Scientist: The target is Immunity protein 53 from Paenibacillus, or possibly one domain of it: MGTDIHCFVEQKMYRYAGLDDTGIWISIDKWTKSSWAILYSERNEEAPWVVEREDMIFKDRNYNLFAILANIRNSDQMPFISEPRGLPDDVSPEIRLQMKYGDYHSTTWFTAKELLEYNWDQVFEFEDETMDGKVFIDTVNYMECSRAFLDVVKRLVARENPSNMRLIITFDS

The starting minibinder is: RRFSPEEQARIRAMSNDELVAELSEEDAQALLDQVNDAEDPLSPEMLHLRYIARWLLIHYAEQRAAQ

All structures and binding changes here are computed rather than measured, with each outcome reflecting how a model judges that variant's interface.

What does Y51L do?

Colleague: It is expected to reduce affinity sharply. Tyr51, on the binder's fourth helix, rests against the target's Ile24, Ile26, Ser92 and Pro93. With leucine, the binder cannot be placed reliably. A smaller side chain probably cannot cover the same surface as the ring.

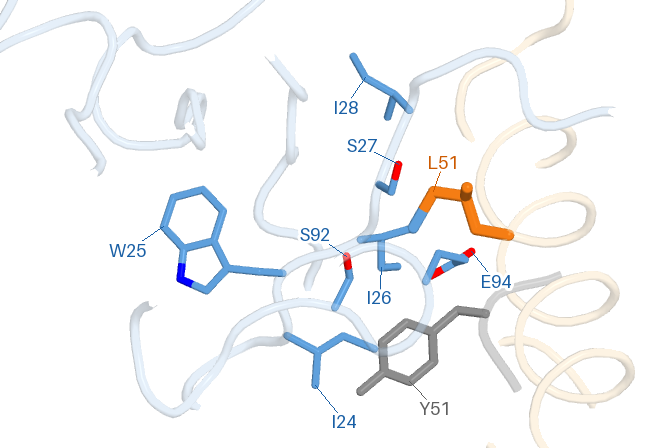
Y51L near the target's Ile24, Ile26 and Ser92, with the old side chain gray, the new one orange and target residues blue. Dashes in these pictures mark polar contacts in a single prediction; the discussion ignores those that don't recur across predictions.

Scientist: And R50M, next door?

Colleague: Predicted affinity falls. The binder's Arg50 hydrogen-bonds to the target backbone at Ser27 and Asp29. Methionine's side chain cannot donate those bonds, which may explain why the variant's placement is uncertain.

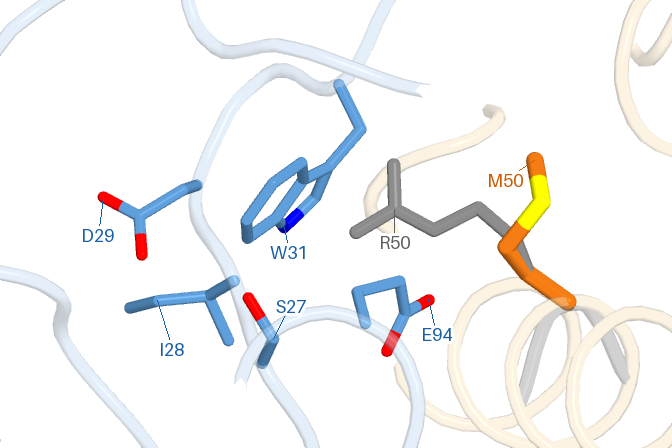
R50M overlaid on the earlier pose, near the target's Ser27 and Asp29.

Scientist: What about L47K, on the same helix?

Colleague: This replacement is expected to reduce affinity. The binder's Leu47 lies against the target's Met13, while lysine yields no dependable pose. A charge is presumably unwelcome at that nonpolar contact.

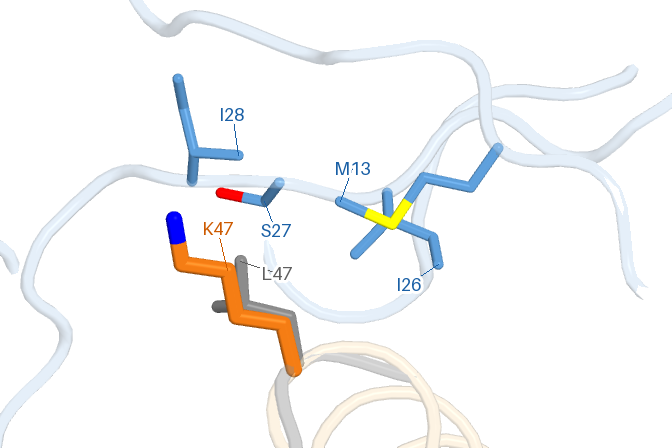
L47K overlaid on the earlier pose, near the target's Met13 and Ile28.

Scientist: How does R54E fare?

Colleague: Expected affinity is about the same. Arg54, also on the fourth helix, lies against the target's Trp49 and forms a salt bridge with its Glu94. The glutamate variant docks differently, touching the target's Met13 and hydrogen-bonding to its Tyr14 backbone, so this says little about glutamate in the original site. The baseline keeps arginine.

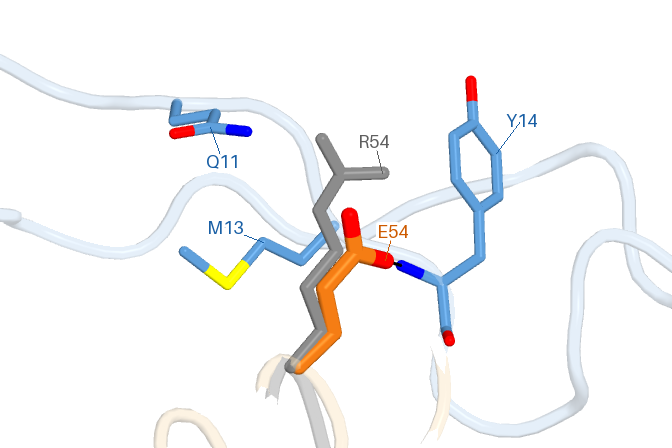
R54E near the target's Gln11, Met13 and Tyr14, with the old binder overlaid on the new pose.

Scientist: What happens with H48T?

Colleague: Little change in affinity is predicted. The binder's His48 touches the target's Arg15, Ile24 and Ile26, whereas the shorter threonine reaches only Ile26. The binder's Tyr51 also leaves the target's Ser92, but a new backbone hydrogen bond from binder Arg12 to target Arg15 may compensate. Histidine stays.

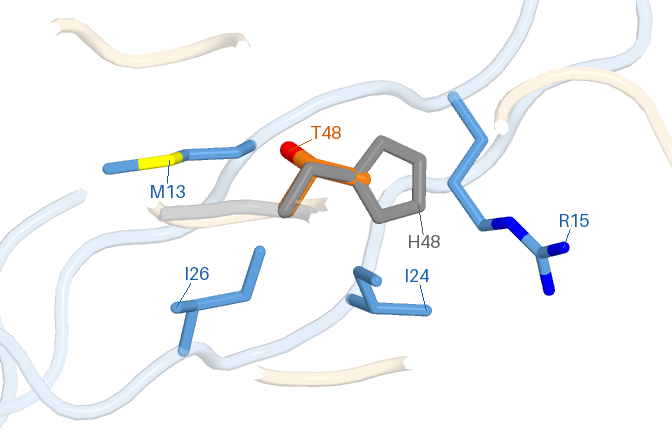
H48T beside the target's Arg15, Ile24 and Ile26.

Scientist: And L57F?

Colleague: The expectation is reduced affinity. Leu57, further along the fourth helix, meets the target's Trp49. Phenylalanine leaves the pose uncertain, perhaps because its rigid ring fits poorly in this arrangement.

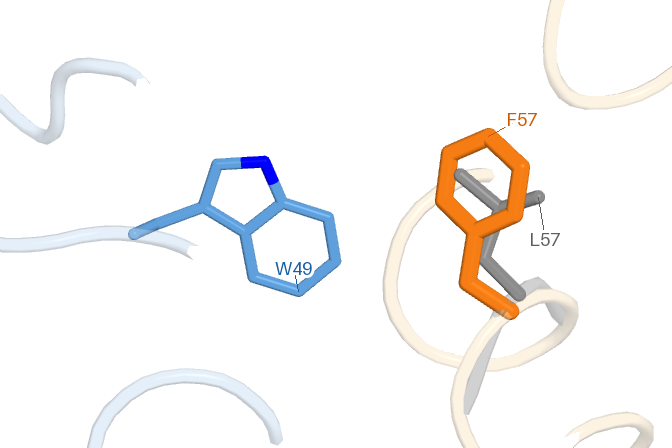
L57F overlaid on the earlier pose, beside the target's Trp49.

Scientist: What does L47E do?

Colleague: It should reduce affinity greatly, according to the prediction. Leucine's contact with the target's Met13 gives way to an unsettled pose. Burying a carboxylate there would probably cost favorable interactions with water.

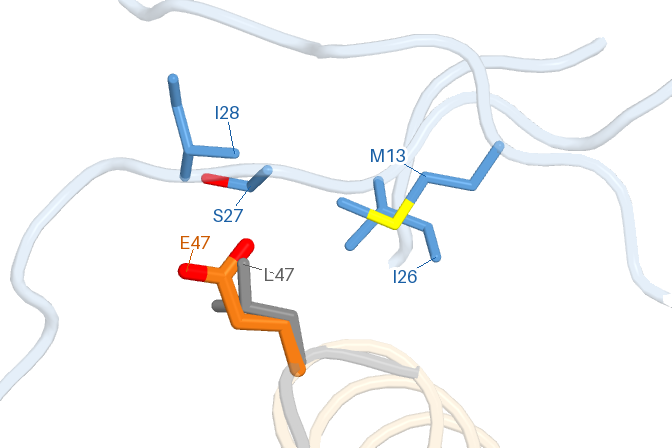
L47E overlaid on the earlier pose, near the target's Met13 and Ile26.

Scientist: And L47R?

Colleague: A large reduction in affinity is expected here too, again without a reliable pose. Both signs of charge fare worse than leucine, suggesting that the patch around the target's Met13 prefers a nonpolar partner.

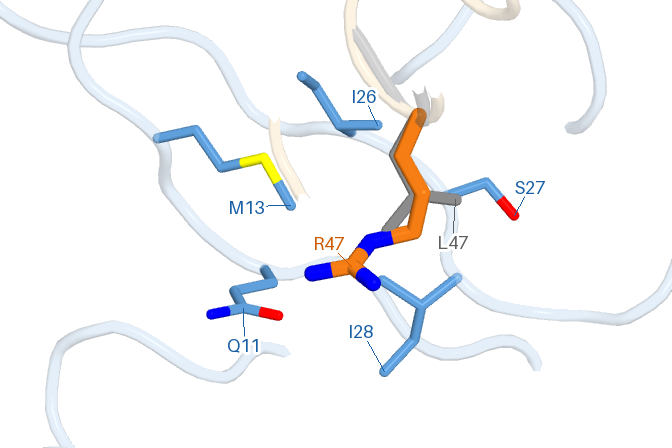
L47R overlaid on the earlier pose, near the target's Gln11, Met13 and Ile28.

Scientist: What about H48M?

Colleague: It is expected to enhance affinity greatly and becomes the baseline. Methionine keeps histidine's contacts with the target's Arg15 and Ile26, though not Ile24, and the binder's Tyr51 leaves the target's Ser92. Those changes alone don't explain the gain. A flexible, nonpolar chain may fit here better than polar histidine or short threonine.

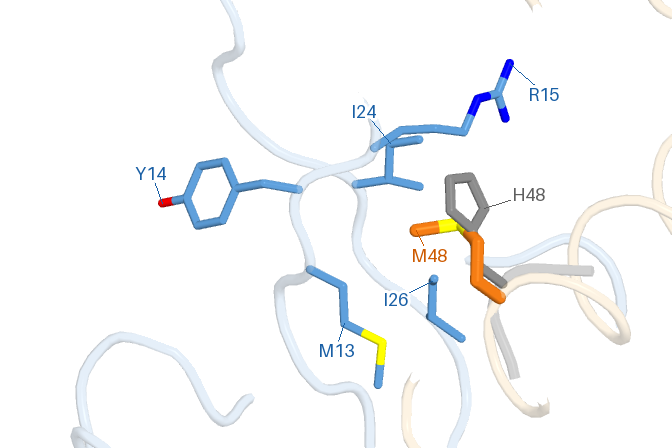
H48M beside the target's Met13, Arg15, Ile24 and Ile26.

Scientist: How does N16R compare with that baseline?

Colleague: Affinity is predicted to drop. Asn16, on the binder's second helix, grazes the target's Arg15, and arginine finds no lasting partner. The binder's Met48 gains the target's Ile24, while its Leu47 loses the target's Ile28. Charge repulsion from Arg15 could contribute.

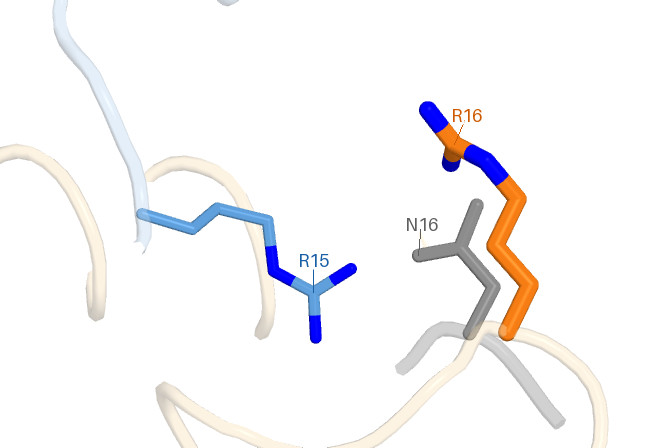
N16R near the target's Arg15.

Scientist: What does Y51K do?

Colleague: The model expects a steep reduction in affinity. The binder's Tyr51 covers the target's Ile24, Ile26 and Pro93, and lysine gives no trustworthy pose. Taken with leucine, this suggests that the patch needs a broad ring.

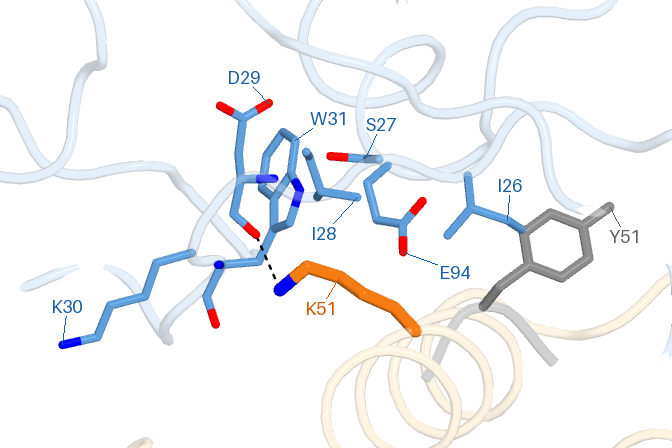
Y51K with the target's Ile26, Ile28, Trp31 and Glu94.

Scientist: And L57F, now with Met48 in the binder?

Colleague: This time expected affinity is essentially unchanged. The pose shifts, and phenylalanine loses leucine's hold on the target's Trp49, which the binder's Asp33 and Asn36 meet instead. The binder's Met48 also leaves the target's Ile26. Gains and losses seem to balance, so an edit's effect can depend on its background. Leucine stays.

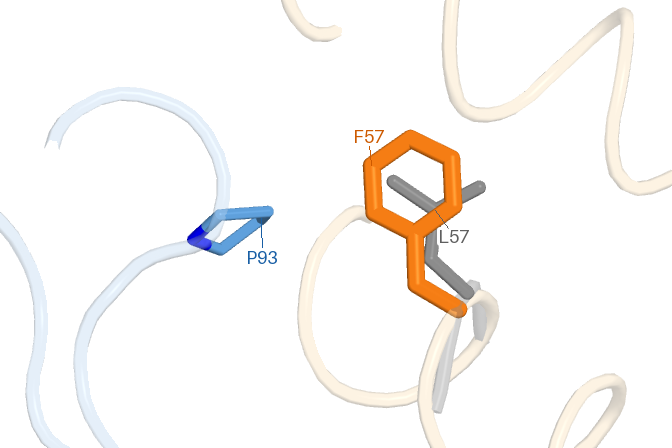
L57F near the target's Pro93, with the old binder overlaid on the new pose.

Scientist: What about N16P?

Colleague: It is expected to reduce affinity. Like arginine, proline gives up asparagine's light touch on the target's Arg15. That contact may matter more than it appears to, and proline could also alter the binder's local backbone.

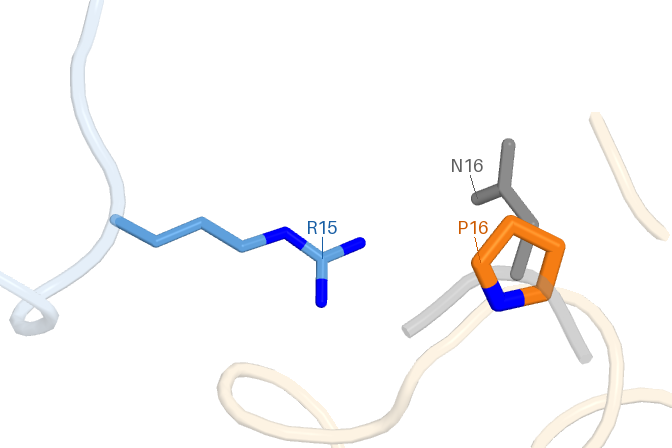
N16P near the target's Arg15.

Scientist: And E25H, on the third helix?

Colleague: Reduced affinity is the prediction. The binder's Glu25 hydrogen-bonds to the target's Tyr40, while histidine makes no stable contact. Despite some new packing elsewhere, the binder's Arg54 loses its salt bridge to target Glu94, and its Ile58 leaves target Trp49. The glutamate may help position the binder.

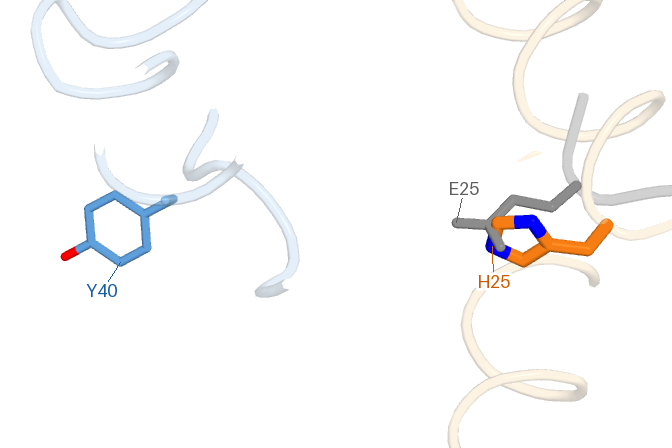
E25H near the target's Tyr40.

Scientist: What happens with A61F?

Colleague: Affinity is expected to rise, and this becomes the baseline. Ala61, late in the binder's fourth helix, has no consistent target contact. Phenylalanine reaches the target's Pro48, Leu97 and Tyr101, a nonpolar surface suited to an aromatic ring. That packing apparently outweighs the loss of binder Arg50's hydrogen bonds to the target backbone.

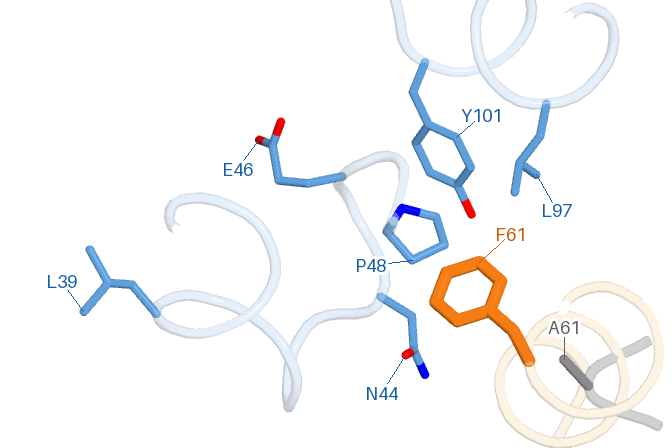
A61F with the target's Pro48, Leu97 and Tyr101.

Scientist: And R54L?

Colleague: It is expected to enhance affinity, so it joins the baseline. Leucine gives up the salt bridge but still contacts the target's Trp49 and Glu94, and adds its Trp31. The tryptophans probably favor a compact nonpolar neighbor. On the binder's third helix, Gln29 now engages target Lys33 and Trp49, and Asn36 meets target Lys30, although the binder's Tyr51 and Trp55 leave target Pro93.

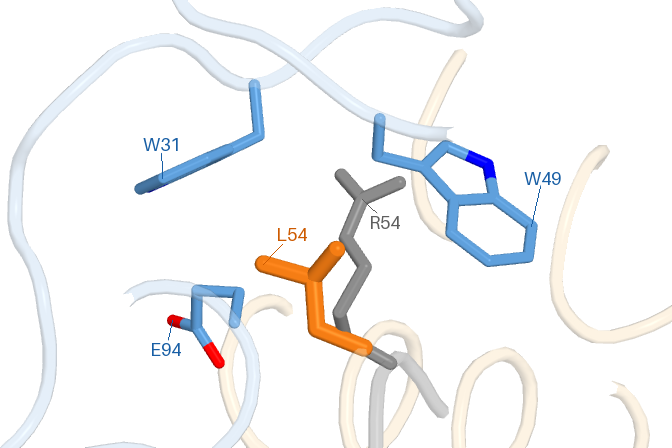
R54L among the target's Trp31, Trp49 and Glu94.

Scientist: What does F61A do in this background?

Colleague: A large reduction in affinity is expected. The binder's Phe61 contacts the target's Pro48, Trp49, Leu97 and Tyr101, and alanine holds none of them. The binder's Gln29 and Asn36 contacts vanish too. New polar contacts elsewhere don't appear to compensate, which supports the ring's role as an anchor.

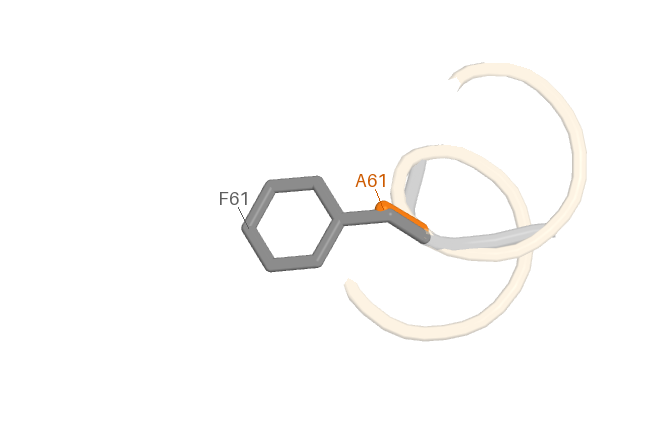
F61A with the old binder overlaid on the new pose and no target residue close enough to draw.

Scientist: How about I58V?

Colleague: Predicted affinity hardly moves. The binder's Ile58 touches the target's Trp49, Pro93, Glu94 and Leu97, and the smaller valine keeps all but Trp49. The binder's Leu54 also leaves Trp49, while its Trp55 regains Pro93. The site seems to tolerate either branched side chain, and the baseline keeps isoleucine.

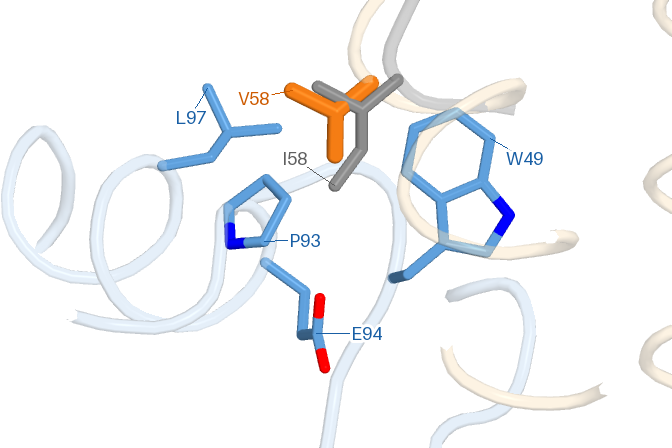
I58V beside the target's Trp49, Pro93, Glu94 and Leu97.

Scientist: And L32M?

Colleague: It is expected to reduce affinity substantially. Leu32, on the binder's third helix, only brushes the target's Trp31 and Trp49. Methionine settles against Trp31, and the binder's Tyr51 and Trp55 regain target Pro93, but its Gln29 and Asn36 lose their contacts. The longer chain may push that helix out of position.

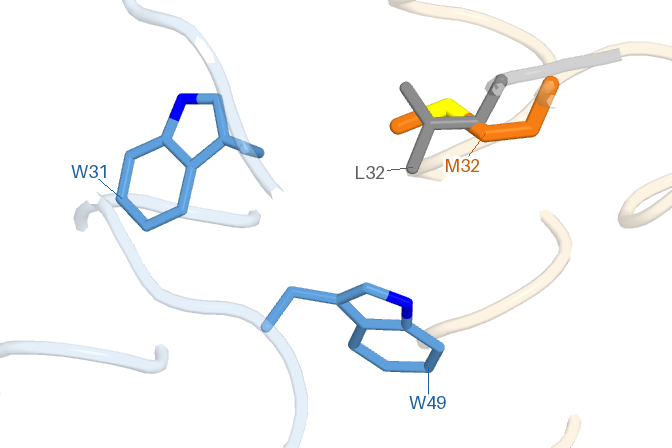
L32M near the target's Trp31 and Trp49.

Scientist: Which design comes out best overall?

Colleague: The one carrying H48M+R54L+A61F. It has a confidently modelled interface and is expected to bind far more tightly than the start. Its sequence is: RRFSPEEQARIRAMSNDELVAELSEEDAQALLDQVNDAEDPLSPEMLMLRYIALWLLIHYFEQRAAQ

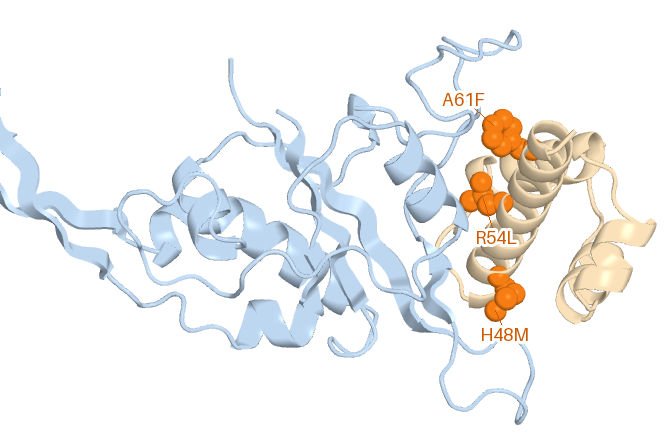
The final complex, with the target pale blue, the binder pale orange and side chains that differ from the start as orange spheres.

Scientist: What does this target want from a binder?

Colleague: The predictions favor a largely nonpolar face on the binder's fourth helix. At one end, Leu47, flexible Met48 and aromatic Tyr51 cover the target's Met13, Arg15, Ile24, Ile26 and Ile28. In the middle, Leu54, Leu57 and Ile58 gather around the target's Trp49, with valine tolerated at 58. At the other end, Phe61 supplies a large ring for the target's Pro48, Leu97 and Tyr101.

Around that face, they favor keeping the binder's polar groups: Arg50 for the target backbone at Asp29, Asn16 for target Arg15, and Gln29 and Asn36 for the target loop around Trp31. In the binder, they disfavor charge at 47, leucine or lysine at 51, alanine at 61, methionine at 32 or 50, histidine for Glu25, and arginine or proline at 16. Phenylalanine at 57 offers no predicted benefit.